# Designing a nanobody against the exposed strand of an Hsp20-family protein

A single tryptophan, the only one in the whole protein, sits on the surface that this nanobody was modelled against. It lies at the end of a short strand that mixes greasy and charged residues, with acidic side chains on that strand and around it. The target is an Hsp20/alpha crystallin family protein from Haloglomus; proteins of this family are best known as small chaperones that help keep other proteins from clumping.

Target sequence: MTDPRHELELYREDDHYLVLAHIDAAPEDIDVKWVDGHLHVAAEHHHEGRTRVTHRDMTFPRAVDDGAITADYNESDDVLEIRLPIVGDRPQSRTVEVGRSE

Starting nanobody: QVQLQESGGGLVQAGGSLRLSCAASGNIDSNYIMGWYRQAPGKEREFVASITWGGSTNYADSVKGRFTISRDNAKNTVYLQMNSLKPEDTAVYYCAVGGFIYTRRPSGYDYWGQGTQVTVSS

Predicted starting complex, target first:
Amino acid sequence: MTDPRHELELYREDDHYLVLAHIDAAPEDIDVKWVDGHLHVAAEHHHEGRTRVTHRDMTFPRAVDDGAITADYNESDDVLEIRLPIVGDRPQSRTVEVGRSE
Amino acid sequence: QVQLQESGGGLVQAGGSLRLSCAASGNIDSNYIMGWYRQAPGKEREFVASITWGGSTNYADSVKGRFTISRDNAKNTVYLQMNSLKPEDTAVYYCAVGGFIYTRRPSGYDYWGQGTQVTVSS
């Protein structure tokens, strides 16, 4: 077996972004965090006495209402569904990506 | 600082129901997860259920369909409705809060309550 799957699909919906995380890890080994305008998705993979960590982070073109982000694990498809609502009227400030006004 | 206070535990017969509450003091940032864990004697603390500020819920397989987590964001309180209780649900139940959008690991939670005992008799 080569590297474990760690794929994030990003879709733009009318009022939110949808991220589908296809990760070769049990749901108890997946973590999702929002830090400074970045969505971080990490997983641990245990093999032969070692722990491999996979990690991806994303930023988004439109401001995200980070208080309303949801993450639901879909057991039928083994996918973590992350929904990031878009702030309707203005961009949120970003400390990392863009030095624009807030 | 966040402090957590569980309540609602007790003794109940198999097949019965209990509702646990966990009140958090202070303002908790909207990116936090609240969860319930349980620990039976001689066993490791195990994940039961979690809910995010946005309302996303996740459950351990052993409790799906029987337990329901909910929260009242205005009161900074999370609830665990436990139905169809079984003797194997006997444990100390702990409330926890962390800064993740999603996690099932205890290490992902920064603050823990003192626990409330649930005892299910046969």

Residues are numbered sequentially along each chain shown. The tryptophan is W34, and its strand runs from I30 through D31, V32 and K33. Nearby lie the P27–D29 loop, E44, and a stretch from D66 to E75.

The nanobody's CDR3 ran along the strand. There I101 and Y102 each shared a backbone-to-backbone hydrogen bond with V32, while R105 paired with D31 and E44. CDR2 covered G67 to Y73, mainly through W53, S56 and N58. No affinity has been measured for any of these variants: the structures and the verdicts on binding are all computed.

## Round 1: F100E and R105G

Both mutations fell in CDR3. F100 packed against the target's D31 and K33, and R105 formed salt bridges with D31 and E44.

The double mutant was scored against the parent sequence, and its predicted binding was judged far worse. The model gave no reliable placement for the pair, so no new contacts can be read. Charge is a likely reason: the mutations added an acid and removed a base beside acidic residues. The parent sequence stayed as it was.

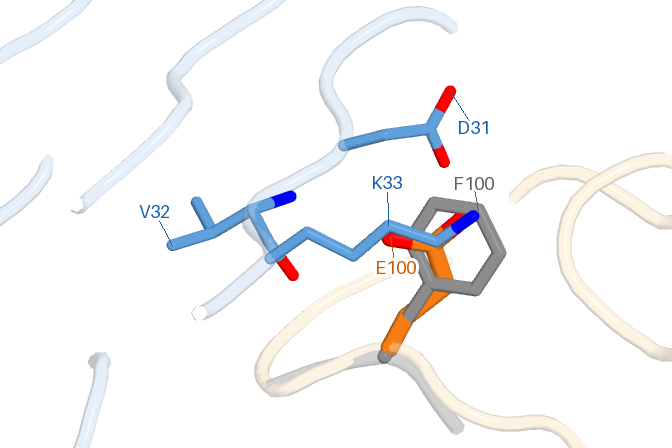
F100E beside target residues D31, V32 and K33, with the old side chain in gray, the new one in orange and the target in blue. Throughout, dashed lines are the polar contacts of just the one model drawn; only those that persist from model to model count as bonds in the text.

## Round 2: T57L and I101K

T57, in CDR2, came only marginally close to the target's D72. I101, in CDR3, nestled its side chain among V32, K33, W34 and I69.

With T57L and I101K in place, predicted target binding diminished sharply. The complex could not be modelled with confidence. Lysine probably suited the spot poorly, since it put a charge where a greasy side chain had been lying against other nonpolar surfaces. Neither mutation was kept.

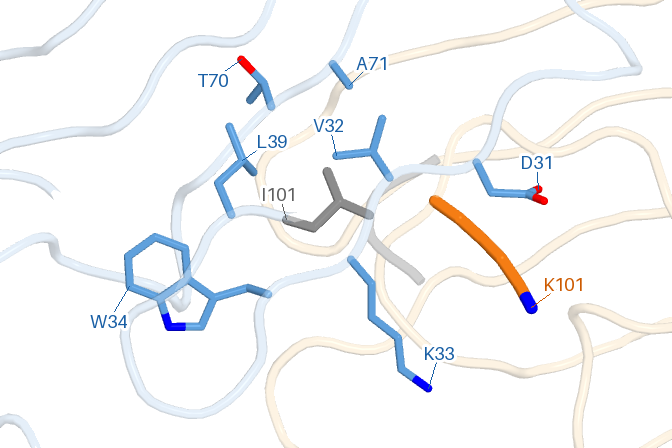
I101K laid onto the earlier design's pose, near target residues V32, K33, W34 and A71.

## Round 3: G54D and S56G

These two sit close together in CDR2. G54 skimmed the stretch from G67 to T70. S56 packed on T70 and hydrogen-bonded to the backbone of A71 and to D72.

Consider the pair together: it was predicted to worsen binding by a wide margin. Again no trustworthy arrangement emerged. Glycine has no side chain with which to replace the serine's hydrogen bonds, and the new aspartate added negative charge to an acidic neighborhood. Either could have contributed. The parent sequence was unchanged.

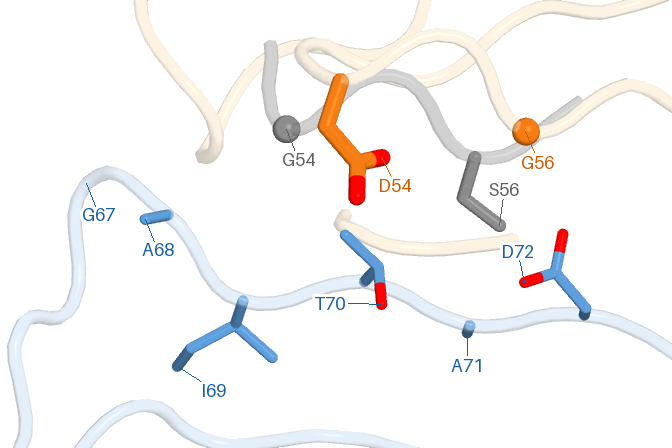
S56G and G54D near target residues G67, T70, A71 and D72.

## Round 4: S30R and F100M

S30, in CDR1, only grazed G67. F100 still packed on D31 and K33.

In the modelled complex, this variant was predicted to bind more favorably than the parent sequence. R30 formed salt bridges with D65 and D66 and packed on G67, while M100 kept its predecessor's contacts. Opposite charges make the arginine a plausible contributor, but the pair was never split, so the credit stays shared. Both mutations were carried forward.

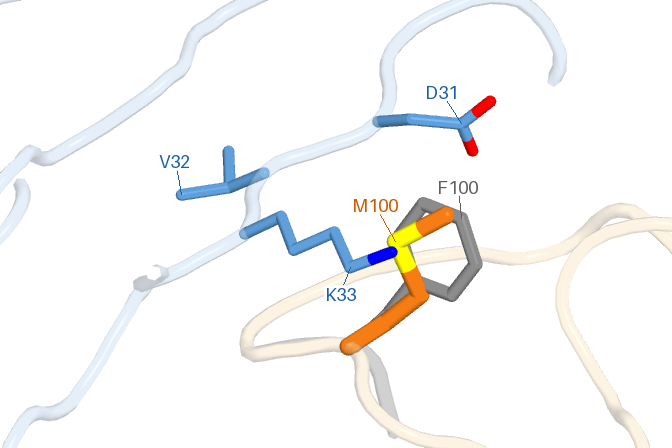
F100M near target residues D31, V32 and K33.

## Round 5: R30S and G108S

R30, newly in the parent sequence, held its salt bridges with D65 and D66. G108, near the end of CDR3, had no steady contact with the target.

Once both mutations were in the sequence, affinity was predicted to be about the same. S30 went back to grazing G67, and S108 gained a hydrogen bond to D31. The new bond may have offset the lost salt bridges, or neither may count for much; the test can't say. The parent sequence kept R30 and G108.

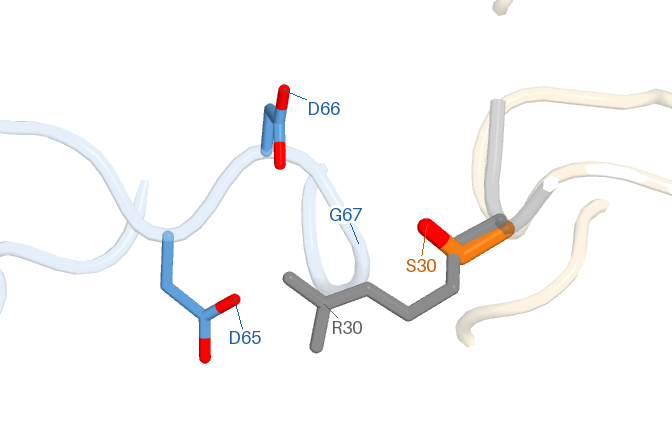
R30S near target residues D65, D66 and G67.

## Round 6: T57V and R104D

T57 lay at the margin of the interface, near D72. R104, in CDR3, packed on P27 and E28.

The binder was changed at both positions, and what followed for predicted binding was severe impairment. The model offered no dependable contacts to inspect. The clearest suspect is D104, which would bring a negative charge toward the negative E28. T57V may have added to the damage. Both mutations were dropped.

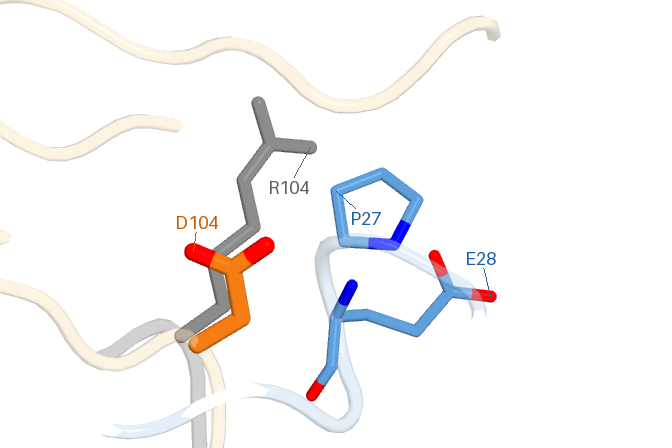
R104D near target residues P27 and E28.

## Round 7: G99N and G108L

Both glycines were in CDR3. G99 came within marginal reach of K33, and G108 had no steady partner.

Scored against the parent sequence, the variant was judged the better binder by prediction. N99 remained at the fringe near K33, whereas L108 now packed on D31. Leucine offers a side chain where glycine has none, which may have helped, though N99 arrived at the same time. Both mutations joined the parent sequence.

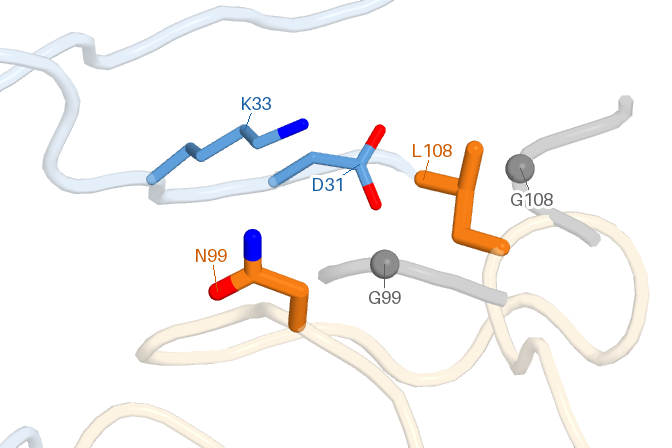
G99N and G108L near target residues D31 and K33.

## Round 8: R30Y and Y102M

In the updated model, R30 packed on G67. Y102 hydrogen-bonded to the backbone of P27 and packed on I30, V32, A71 and L80, while its own backbone bonded with that of V32.

With R30Y and Y102M, predicted target binding diminished greatly. Y30 still packed on G67, and M102 kept the packing and the backbone bond but lost the hydrogen bond to P27. Methionine is greasy but not aromatic, so the missing ring may matter; the lost charge at position 30 may too. The parent sequence was retained.

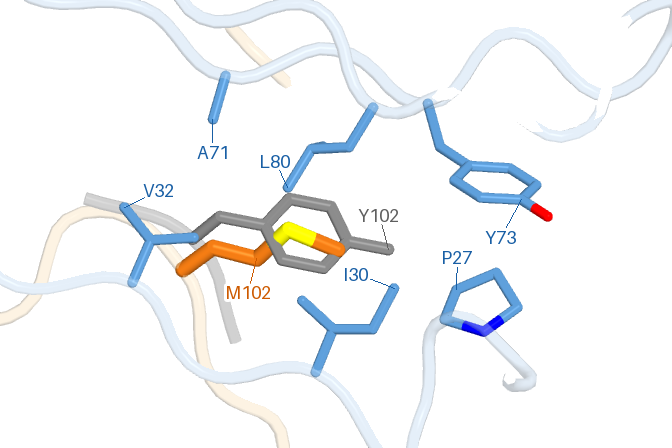
Y102M near target residues P27, I30, V32, A71 and L80.

## Round 9: T52I and S56D

Both positions are in CDR2. T52 was in slight contact with I69 and T70. S56 packed on T70 and hydrogen-bonded to the backbone of A71.

Consider these mutations next: they were predicted to worsen binding, plainly but not drastically. I52 packed on T70, and D56 kept both of the serine's contacts. However, D56 also sat close to D72, and repulsion between the two negative charges is a reasonable explanation. Neither mutation was adopted.

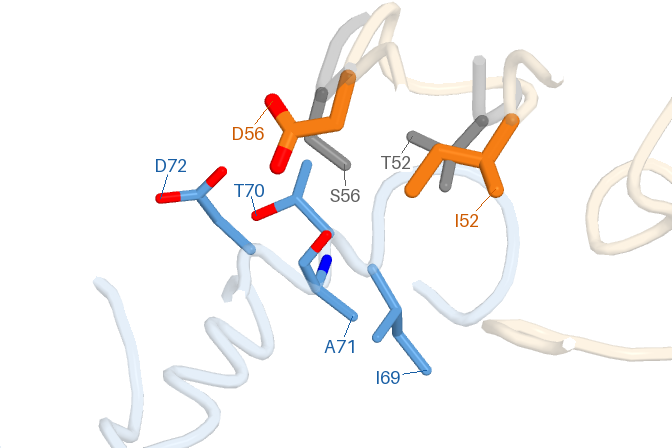
S56D and T52I near target residues I69, T70, A71 and D72.

## Round 10: Y102Q and R105K

Y102 had its broad packing and its bond to P27. R105 now reached D29, D31 and E44 with salt bridges, and also hydrogen-bonded to the backbone of D29.

In the modelled complex, the variant was predicted to bind far less favorably than the parent sequence. Q102 packed only on V32, though its backbone bond survived. K105 kept a salt bridge with D31 alone and bonded to the backbone of E28, and R104 lost its packing on P27. Polar glutamine is a poor stand-in for a large aromatic side chain, but the weaker charge network may share the blame. Both mutations were discarded.

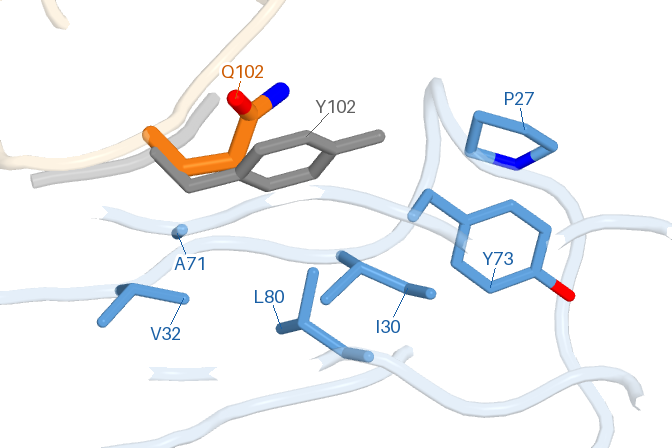
Y102Q near target residues P27, I30, V32, A71 and L80.

## Round 11: G54M and T103K

G54 brushed past G67, A68 and T70. T103, in CDR3, hydrogen-bonded to D31.

Once these mutations were in the sequence, affinity was predicted to be much lower. No well-defined complex came out of the model. Charge doesn't explain this, because a lysine should be welcome near D31. Methionine is far bulkier than glycine and may have crowded the CDR2 contact, but that is a guess. The parent sequence stood.

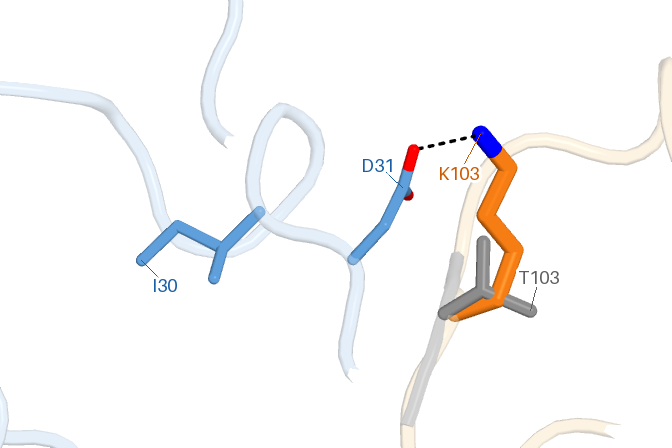
T103K near target residues I30 and D31.

## Round 12: N58I and R105H

N58, in CDR2, hydrogen-bonded to the backbone of A71 and Y73. R105 held its salt bridges with D29, D31 and E44.

The binder was changed at both sites, and a large impairment of predicted binding followed. I58 only skimmed A71, H105 only neared E28 and D31, and S56 lost its bond to the backbone of A71. Isoleucine's side chain can't form hydrogen bonds, and histidine is usually uncharged near neutral pH, so both swaps probably gave up polar contacts. Neither was kept.

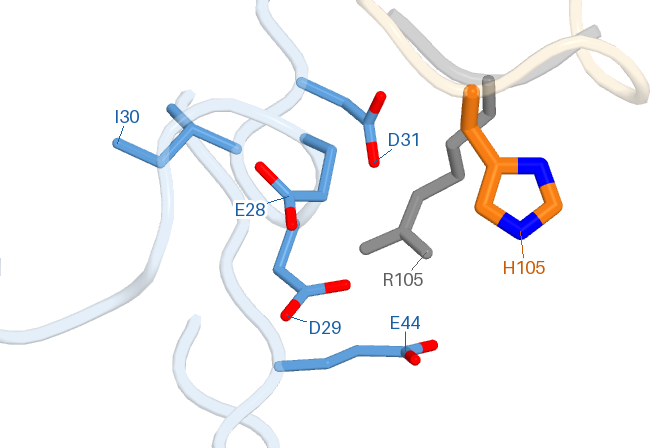
R105H near target residues E28, D29, D31 and E44.

## Round 13: M100F and Y102I

M100 packed on D31 and K33. Y102 spread over I30, V32, A71 and L80 and bonded to the backbone of P27.

Scored against the parent sequence, this variant was judged much the worse binder by prediction. F100 reproduced the methionine's contacts. I102 kept its backbone bond but packed only on V32 and A71. Isoleucine is greasy but smaller than tyrosine and has no ring, which fits the shrunken contact. The parent sequence kept M100 and Y102.

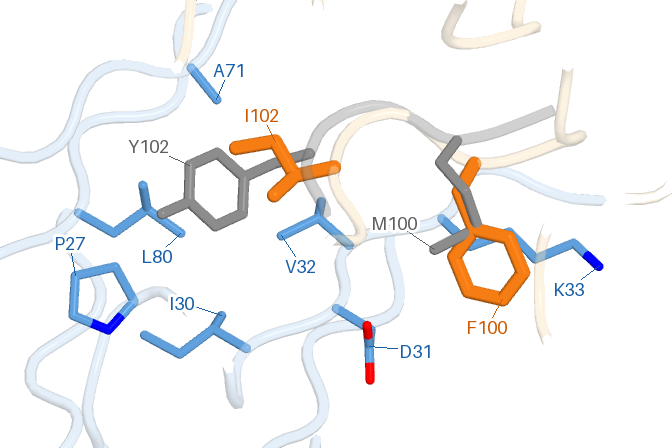
Y102I and M100F near target residues I30, D31, V32, K33, A71 and L80.

## Round 14: N99Q and I101Y

N99 lay at the fringe near K33. I101 packed on V32, K33, W34 and I69 and shared its backbone bond with V32.

With N99Q and I101Y, predicted target binding diminished markedly. Yet Y101 kept every isoleucine contact and added packing on D66 and a hydrogen bond to that residue's backbone, while Q99 stayed at the fringe. The contacts don't explain the loss. Tyrosine's larger size is one possible cause. The parent sequence was left alone.

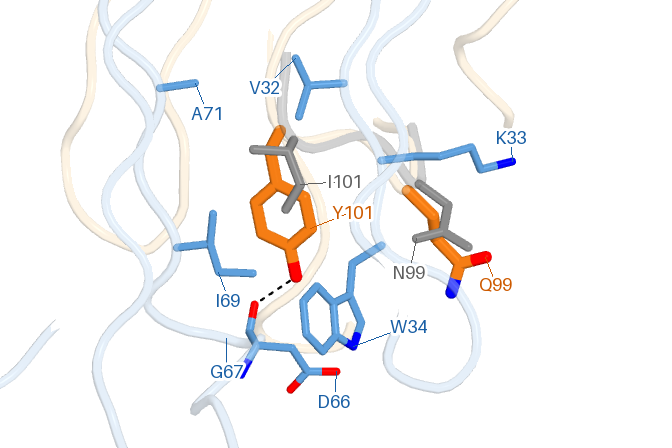
I101Y and N99Q near target residues V32, K33, W34, D66 and I69.

## Round 15: Y102F and L108V

Y102 combined its packing with the bond to P27. L108 packed on D31.

Consider this milder pair: it was predicted to worsen binding, by a clear but not a large amount. F102 kept the ring and the packing and added P27 and Y73, but it lacked the hydroxyl and its hydrogen bond. V108 only brushed D31, while R104 gained a salt bridge with E28. The lost hydroxyl or the shorter side chain at 108 could be responsible. Both mutations were set aside.

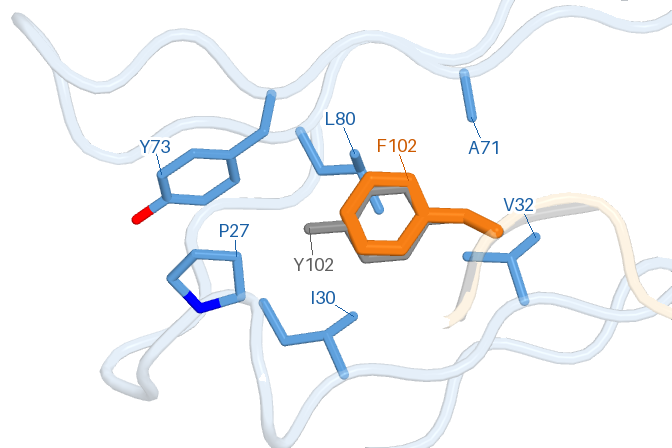
Y102F near target residues P27, I30, V32, A71, Y73 and L80.

## Round 16: N99Q and R105Y

N99 was still marginal near K33. R105 bridged D29, D31 and E44.

In the modelled complex, this variant was predicted to bind far less favorably than the parent sequence. Y105 packed on the same three acids and hydrogen-bonded to D29 and E44, and Q99 changed little. What tyrosine lacked was positive charge, the likeliest reason for the loss. The parent sequence kept N99 and R105.

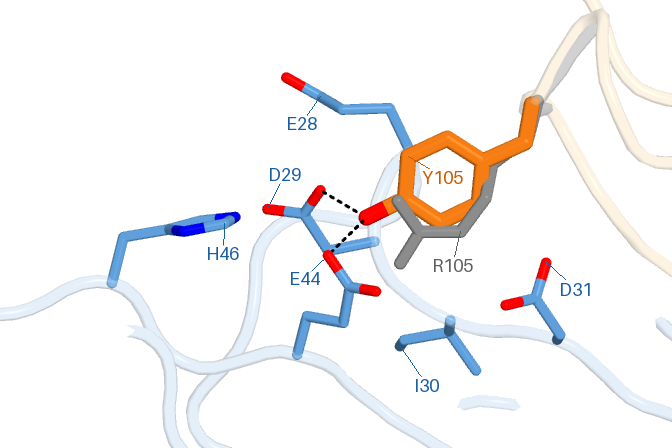
R105Y near target residues D29, D31 and E44.

## Round 17: T52L and W53G

These are neighbors in CDR2. T52 lay lightly against I69 and T70, and W53 by now did no more than graze G67.

Once both mutations were in the sequence, affinity was predicted to be higher. L52 packed on T70, and G53 still grazed G67. Elsewhere, Y32 packed on and hydrogen-bonded to D66, S56 packed on A71, and Y102 lost its bond to P27. Leucine's larger greasy side chain may have helped, but the two mutations weren't separated. Both were carried forward.

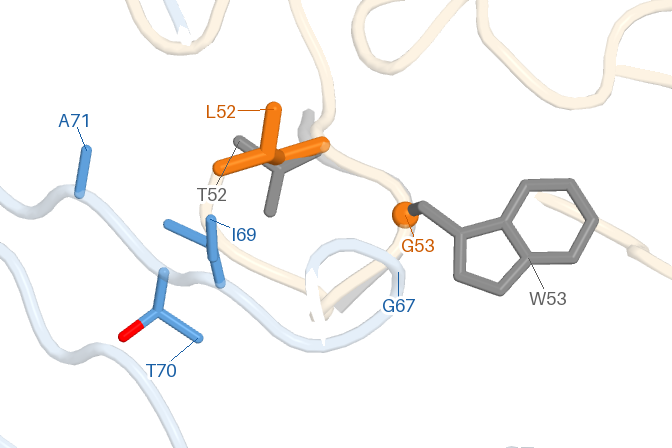
T52L and W53G near target residues G67, I69, T70 and A71.

## Round 18: Y102R and T103R

Y102 packed on I30, V32, A71 and L80, and T103 hydrogen-bonded to D31.

The binder was changed at both positions, and what followed for predicted binding was a steep impairment. The model could not place the variant convincingly. Arginine probably suited position 102 badly, putting a charge where an aromatic ring had met mostly nonpolar residues. The parent sequence was unchanged.

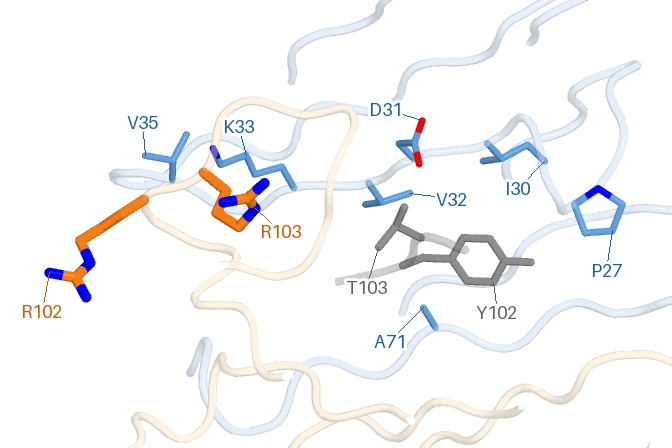
Y102R and T103R laid onto the earlier design's pose, near target residues I30, D31, V32 and A71.

## The final design

The best design was the parent sequence left by round 17. It carried S30R, T52L, W53G, G99N, F100M and G108L, and was predicted to bind far better than the starting nanobody.

Final nanobody: QVQLQESGGGLVQAGGSLRLSCAASGNIDRNYIMGWYRQAPGKEREFVASILGGGSTNYADSVKGRFTISRDNAKNTVYLQMNSLKPEDTAVYYCAVGNMIYTRRPSLYDYWGQGTQVTVSS

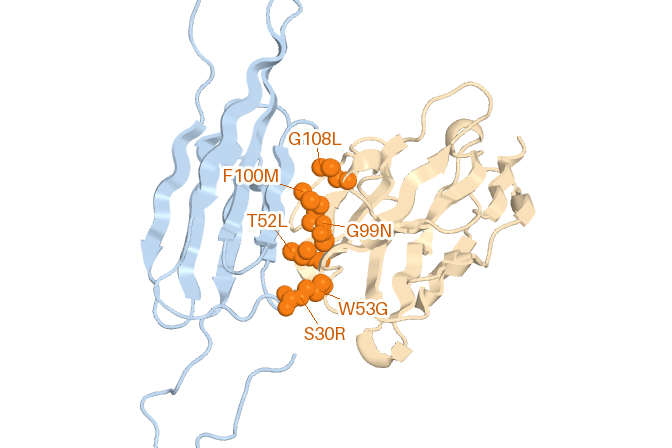
The whole final complex, with the target in pale blue, the binder in pale orange and the side chains that differ from the start as orange spheres.

## What this target wants from a binder

The predictions favor a CDR3 that lies along the I30–W34 strand. Position 102 calls for a large aromatic side chain: methionine, glutamine, isoleucine and arginine all came with large losses, and phenylalanine with a smaller one. Position 101 favors isoleucine over lysine or tyrosine. Position 105 favors arginine, whose charge faces D29, D31 and E44; glycine, lysine, histidine and tyrosine all fared far worse. Every one of these swaps had a partner, so the pattern is stronger than any single case.

In CDR2, the predictions favor small or polar residues that fit closely: glycine at 54, serine at 56 and asparagine at 58. T103 also looks worth keeping, since neither lysine nor arginine replaced it successfully. Leucine at 52 and 108 came with gains, but never alone. The starting tryptophan at 53 was evidently not essential, and the value of arginine at 30 is unsettled.

The main thing to avoid is extra negative charge on the binder. Acids introduced at 54, 56, 100 and 104 all appeared in variants with worse predictions, as might be expected against so acidic a surface.